The target is a four helix bundle protein from the PVC group.

Target sequence: MTIRRFEEIEGWQLARELTTQVYAVATRGAFAKDFGLRDQITRASGSAMHNIAEGFDGGSNAEFVKFLRYSQRSCSEVQSQLYVALDQSYISQDEFESIYEQAGKTHAKVGGFIRYLLRTKNQEP

Starting nanobody, numbered sequentially along its chain: QLQLVESGGGLVQAGGSMRLSCAASRNIRFYLMGWHRQAPGKQRELVAKIGFLGTNYADSVKGRFTISRDNTKNTVYLQMNSLKVEDTAVYYCAARELLGEPSYWGQGTQVTVSS

All structures and binding outcomes here were estimated computationally, and none has been measured.

## Variant 1

The nanobody received threonine in place of both Leu32 and Ser103. The prediction, in summary: a large setback. Leu32 had rested against Thr120, Gln123, Glu124 and Pro125 in the target's tail, which Ser103 only grazed. A smaller, polar residue at 32 may have supported that tail poorly, but no reliable complex emerged to show it.

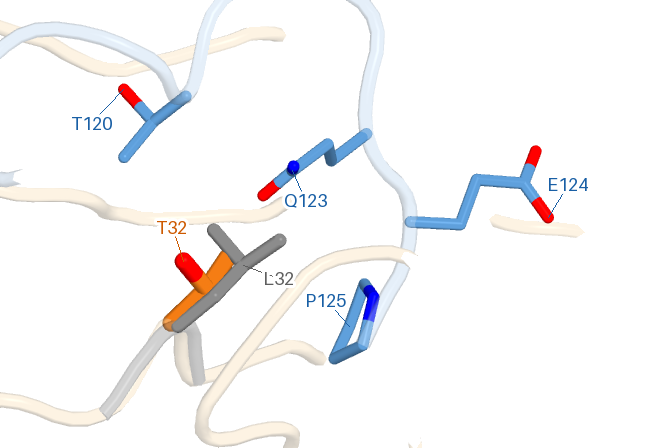
Threonine (orange) in place of Leu32 (gray), overlaid on the earlier pose, with target Thr120, Gln123, Glu124 and Pro125 in blue. The close-ups each come from a single predicted structure, whose polar contacts are dashed; the text counts only contacts that most of the models share.

## Variant 2

With tryptophan in place of Phe52 and valine in place of Leu53, the nanobody was predicted to bind far worse. The original pair had covered a largely hydrophobic helical surface, including target Phe64, Val65, Leu117 and Leu118. The variant had no convincing pose, suggesting that shape mattered here as well as greasiness.

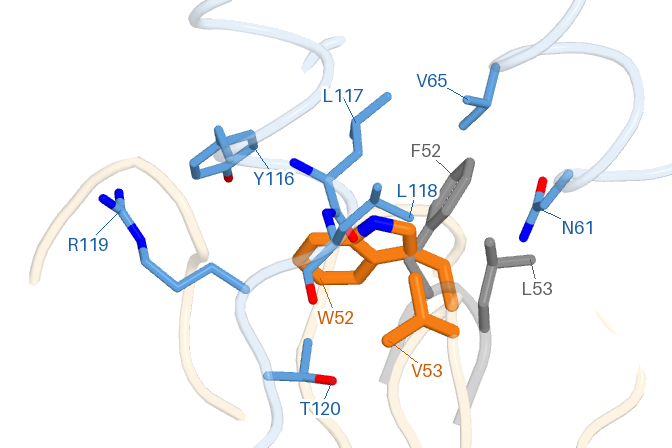
Tryptophan in place of Phe52 and valine in place of Leu53, overlaid on the earlier pose near target Asn61, Val65 and Leu117.

## Variant 3

The predicted effect of phenylalanine in place of Tyr31 and aspartate in place of Glu97 was positive, making this the incumbent. Either ring at 31 only brushed target Thr2. The shorter acid kept its backbone hydrogen bond to target Met1 but lost the bond to Thr2.

Elsewhere, binder Leu99 moved from target Tyr116 onto Ile3 and Phe113, and binder His36 bonded to the backbone of target Pro125. The gain may have come from this resettling.

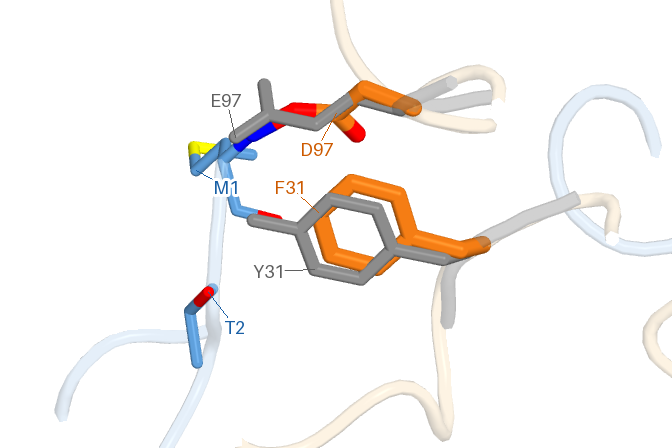
Aspartate in place of Glu97 and phenylalanine in place of Tyr31, beside target Met1 and Thr2.

## Variant 4

Next came aspartate in place of Arg26, phenylalanine in place of Leu99 and glutamate in place of Pro102. The computed verdict was an improvement, and all three were carried forward.

In the starting design, Arg26 had put a positive charge near target Arg4, with which Asp26 now formed a salt bridge. Phe99 kept target Met1 and Phe113, gave up Ile3 and reached Tyr116 and Leu117. Position 102 made no lasting contact. Charge pairing and broader hydrophobic packing could each have helped.

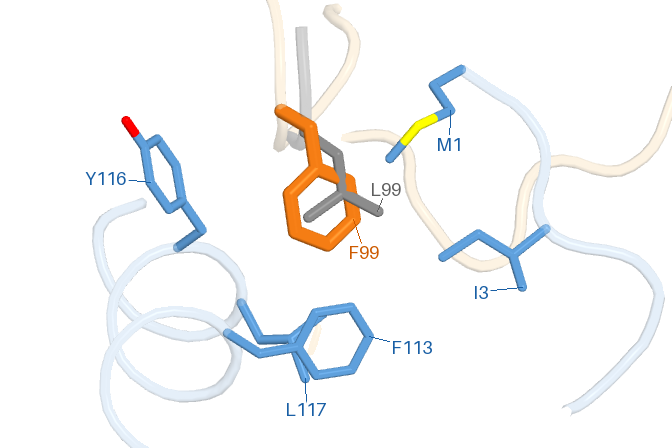
Phenylalanine in place of Leu99, among target Met1, Ile3, Phe113, Tyr116 and Leu117.

## Variant 5

With aspartate in place of Asn56 and threonine in place of Ser103, modelled binding was about the same, so the incumbent stayed. Position 56 never steadily engaged the target, and binder Thr103 merely skimmed target Pro125.

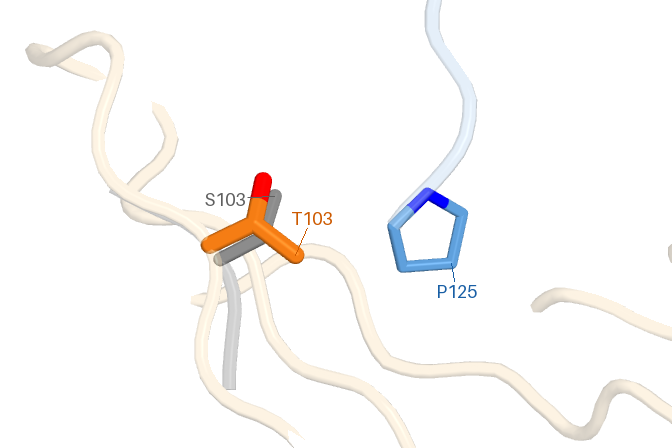
Threonine in place of Ser103, near target Pro125.

## Variant 6

This variant put tyrosine in place of Phe31, serine in place of Arg96, and threonine in place of both Gly100 and Ser103. The effect on predicted binding was positive, and it became the incumbent.

With its hydroxyl restored, Tyr31 hydrogen-bonded to the backbone of target Met1. Ser96 traded arginine's bond to the backbone of target Glu124 for one to Gln123, which also gained bonds from binder Leu32 and His36. Both threonines stayed marginal. Small, polar serine may have let the target's tail settle, though no mutation was tested alone.

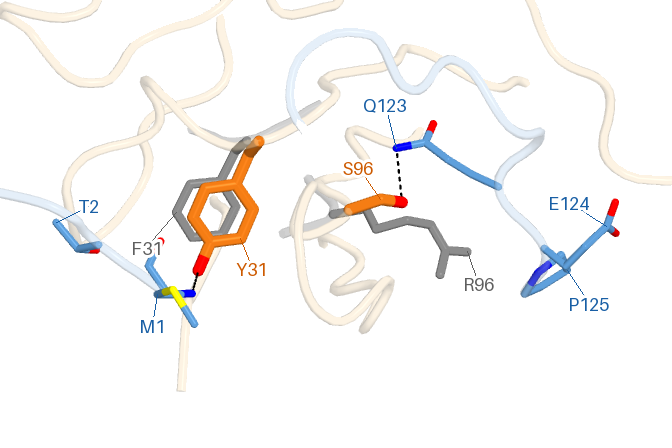
Serine in place of Arg96 and tyrosine in place of Phe31, with target Met1, Gln123 and Glu124.

## Variant 7

Phenylalanine in place of Tyr31 and leucine in place of Phe99 amounted to a large predicted setback. Phe31 could not hydrogen-bond to target Met1, and Leu99 lost target Met1, Leu117 and a backbone bond to Arg119. Since Phe31 had featured in an earlier improvement, the smaller residue at 99 seemed the likelier cause.

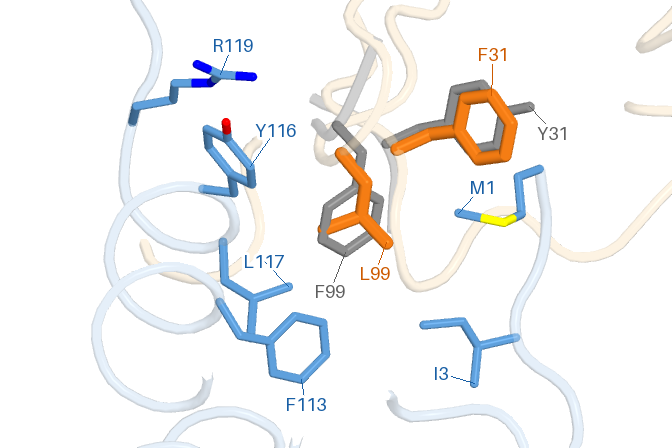
Leucine in place of Phe99 and phenylalanine in place of Tyr31, with target Met1, Phe113, Leu117 and Arg119.

## Variant 8

For the variant with arginine in place of Asn27 and isoleucine in place of Phe30, expected binding was far worse. Asn27 had touched target Thr2, while Phe30 had nestled among target Ile3, Phe56, Phe64 and Leu117. Branched isoleucine may have fitted this aromatic cluster poorly, although no dependable pose was found.

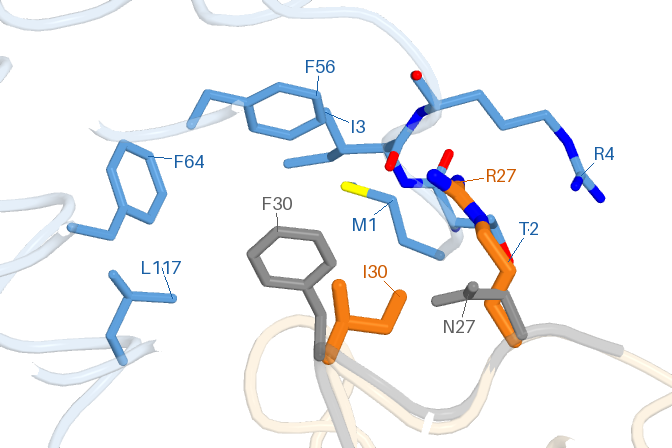
Isoleucine in place of Phe30 and arginine in place of Asn27, overlaid on the earlier pose near target Thr2, Phe56 and Phe64.

## Variant 9

The computed effect of valine in place of Leu32 and lysine in place of Gly34 was strongly negative. Leu32's contacts with target Thr120 and Gln123 vanished, and binder His36 and Ser96 lost their bonds to Gln123 too. Valine may have been too short, or lysine may have crowded out the tail.

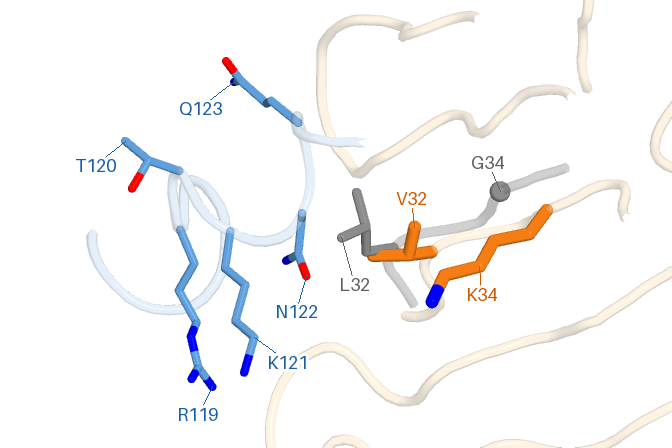
Valine in place of Leu32 and lysine in place of Gly34, beside target Arg119 through Gln123.

## Variant 10

For methionine in place of Leu53 and leucine in place of Phe99, the prediction was a major setback. Met53 kept the same target partners, whereas Leu99 again lost target Met1, Leu117 and Arg119. That pointed toward the missing ring without clearing methionine.

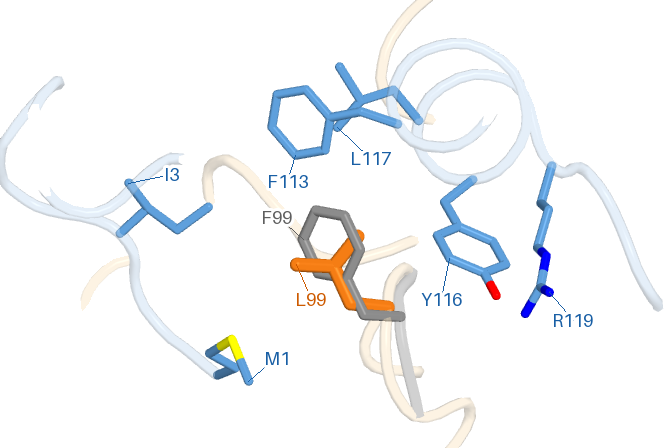
Leucine in place of Phe99, with target Met1, Phe113, Tyr116, Leu117 and Arg119.

## Variant 11

With asparagine in place of Phe30, valine in place of Tyr31 and tyrosine in place of Phe52, the nanobody was modelled to bind much worse. It could not be placed reliably. Both phenylalanines had pressed against target Phe64 and Leu117, where burying polar groups would probably be costly. Valine also lacked a hydroxyl to offer target Met1.

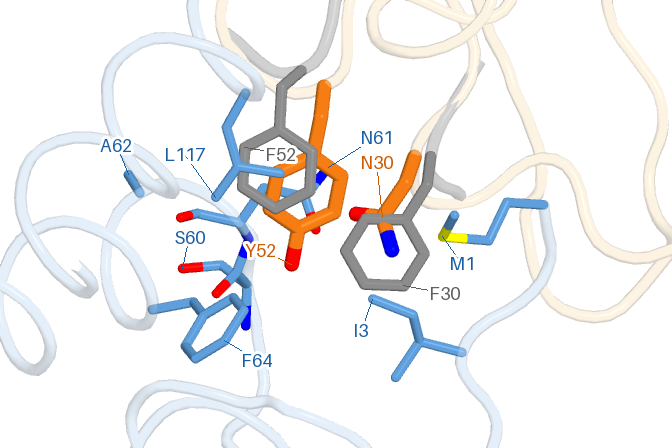
Tyrosine in place of Phe52 and asparagine in place of Phe30, overlaid on the earlier pose near target Asn61, Phe64 and Leu117.

## Variant 12

Tryptophan in place of both Phe52 and Leu53, with glutamate in place of Ala94, had a sharply negative effect on predicted binding. No trustworthy pose resulted. The bulky rings may have overfilled the surface around target Asn61 and Val65, while glutamate added charge where alanine had grazed target Gln123.

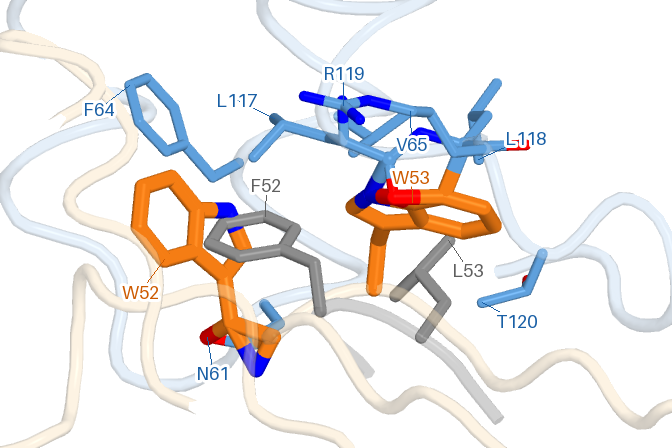
Tryptophan in place of Leu53 and Phe52, with target Asn61, Phe64, Val65 and Leu118.

## Variant 13

Here the mutations were arginine in place of Asp26, leucine in place of Phe99 and aspartate in place of Glu101. The computed result: a large setback. The salt bridge to target Arg4 disappeared, and Leu99 let go of target Leu117 and Arg119. Asp101 kept a salt bridge to target Arg119 and added Lys121, apparently too little to compensate.

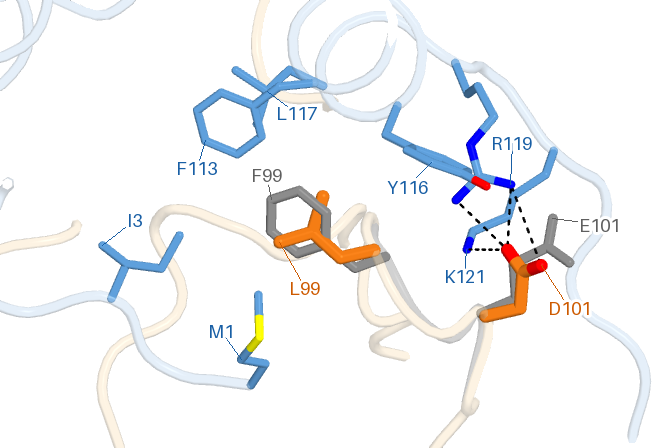
Leucine in place of Phe99 and aspartate in place of Glu101, with target Leu117, Arg119 and Lys121.

## Variant 14

With glycine in place of Ala95, tryptophan in place of Asp97 and tyrosine in place of Phe99, predicted binding was far weaker. Lacking a credible pose, the cause stayed uncertain. Tryptophan may have crowded target Met1, tyrosine's hydroxyl may have suited the patch around target Phe113 poorly, and glycine could have loosened the binder's CDR3 loop.

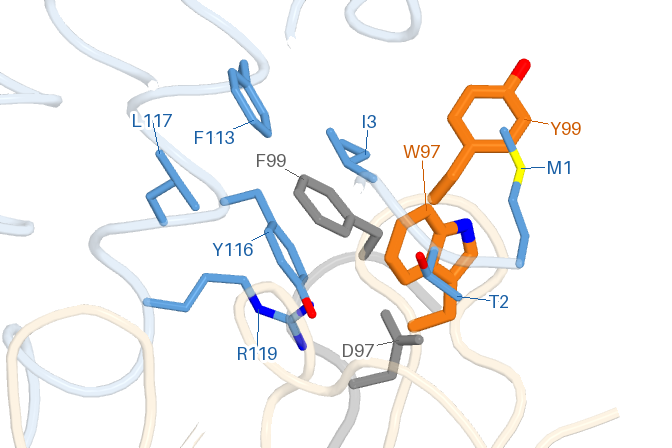
Tyrosine in place of Phe99 and tryptophan in place of Asp97, with target Met1, Phe113 and Tyr116.

## Variant 15

This variant carried glutamine in place of Met33, valine in place of Phe52, phenylalanine in place of Leu98 and tyrosine in place of Thr103. The modelled effect was strongly negative, with no clear binding pose. Valine probably could not span target Phe64, Val65 and Leu117 as Phe52 had. Leu98's hold on target Leu117 and Arg119 may also have suffered.

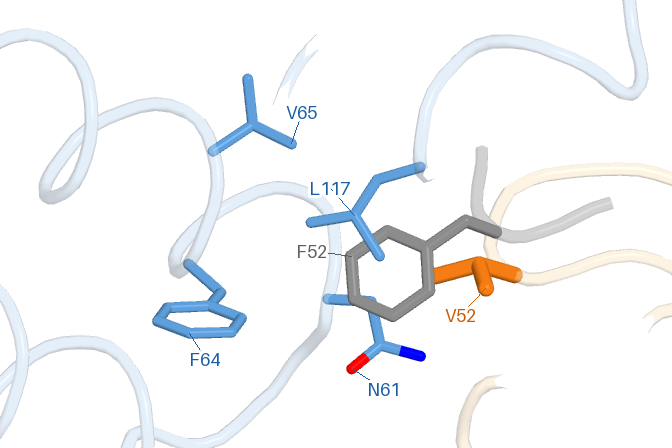
Valine in place of Phe52, with target Asn61, Phe64, Val65 and Leu117.

## Variant 16

Leucine in place of Phe30, valine in place of Leu53, proline in place of Ala95 and threonine in place of Ser96 added up to a large predicted setback. The pose was unresolved. Smaller residues at 30 and 53 may have left gaps against the target's helices, and proline may have distorted the binder's backbone near target Gln123.

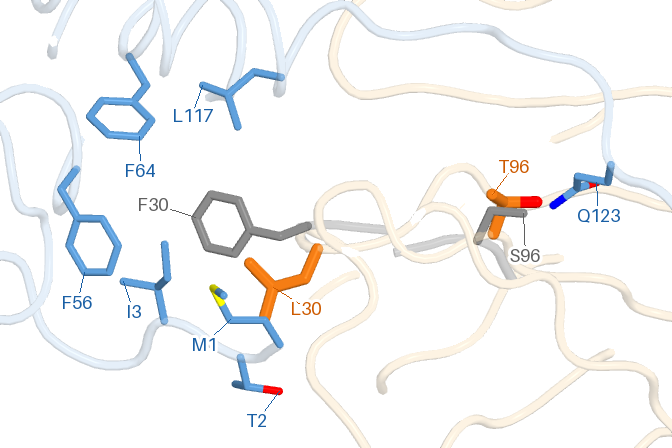
Leucine in place of Phe30 and threonine in place of Ser96, overlaid on the earlier pose near target Phe56, Phe64 and Gln123.

## Variant 17

Given glutamine in place of Phe52 and valine in place of Leu53, the nanobody was expected to bind far worse. As with every replacement of Phe52, no secure pose emerged. Polar glutamine and short valine plausibly left target Phe64, Val65 and Leu118 poorly covered.

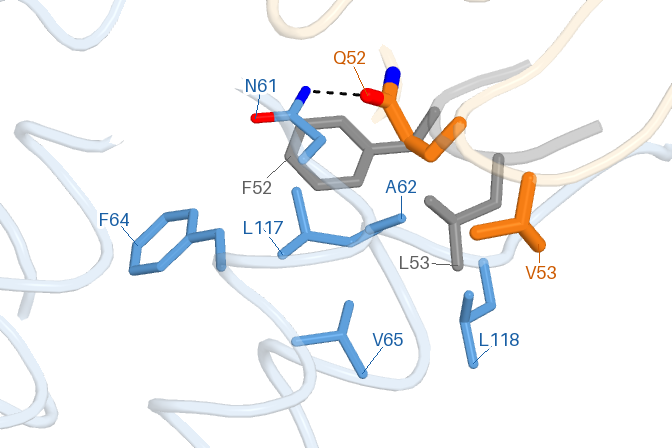
Glutamine in place of Phe52 and valine in place of Leu53, with target Phe64, Val65, Leu117 and Leu118.

## Variant 18

The mutations were valine in place of Leu32, arginine in place of Ser96, leucine in place of Phe99 and glycine in place of Thr100. Their effect on computed binding was heavily negative. Leu99 retained only target Tyr116, while binder positions 32, 36 and 96 shifted from target Gln123 to Pro125. Both the thinner packing and the rearranged tail may have contributed.

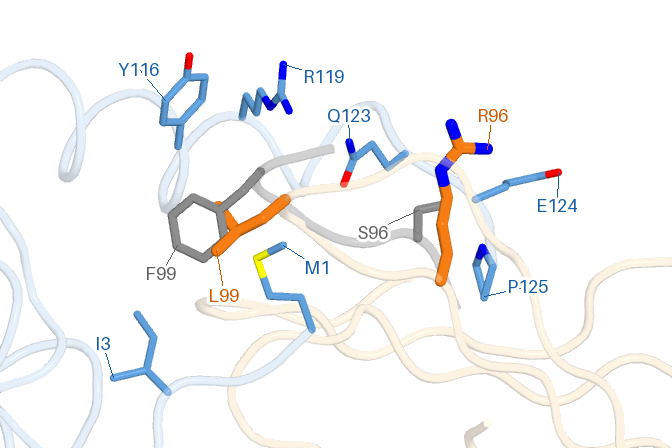
Leucine in place of Phe99 and arginine in place of Ser96, with target Tyr116, Gln123 and Pro125.

## The final design

Variant 6 was the best overall, predicted to bind far better than the start and with a confidently modelled interface. It differed from the starting nanobody by Asp26, Ser96, Asp97, Phe99, Thr100, Glu102 and Thr103.

Final sequence: QLQLVESGGGLVQAGGSMRLSCAASDNIRFYLMGWHRQAPGKQRELVAKIGFLGTNYADSVKGRFTISRDNTKNTVYLQMNSLKVEDTAVYYCAASDLFTEETYWGQGTQVTVSS

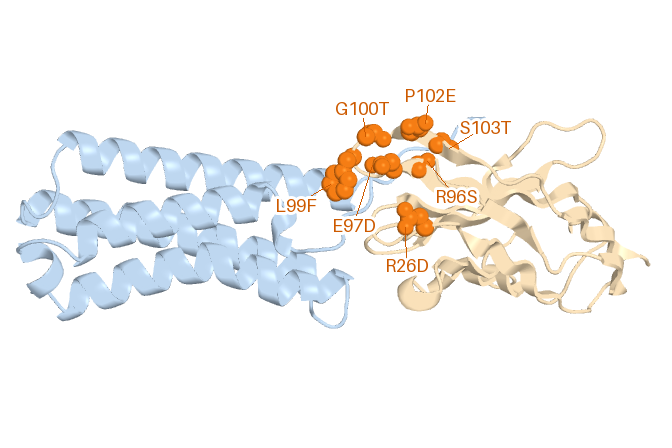
The whole final complex, with the target pale blue, the binder pale orange and side chains that differ from the start as orange spheres.

## What the target wanted

The predictions favored a closely fitted hydrophobic center: phenylalanines at binder positions 30, 52 and 99, supported by leucines at 53 and 98, covering target Ile3, Phe56, Phe64, Val65, Phe113 and Leu117. Because mutations always came in groups, these individual preferences remained inferences.

Around that center, they favored acids at binder positions 26 and 101, facing target Arg4 and Arg119, and hydrogen-bonding residues at 31 and 97 for target Met1. Binder Leu32, His36 and a small, polar Ser96 held the target's tail at Gln123.

They disfavored variants that shrank, enlarged or added polarity to the central phenylalanines, shortened Leu32 or Leu53, restored the positive charge at 26, or put long, charged side chains at binder positions 34 or 94 beside the tail.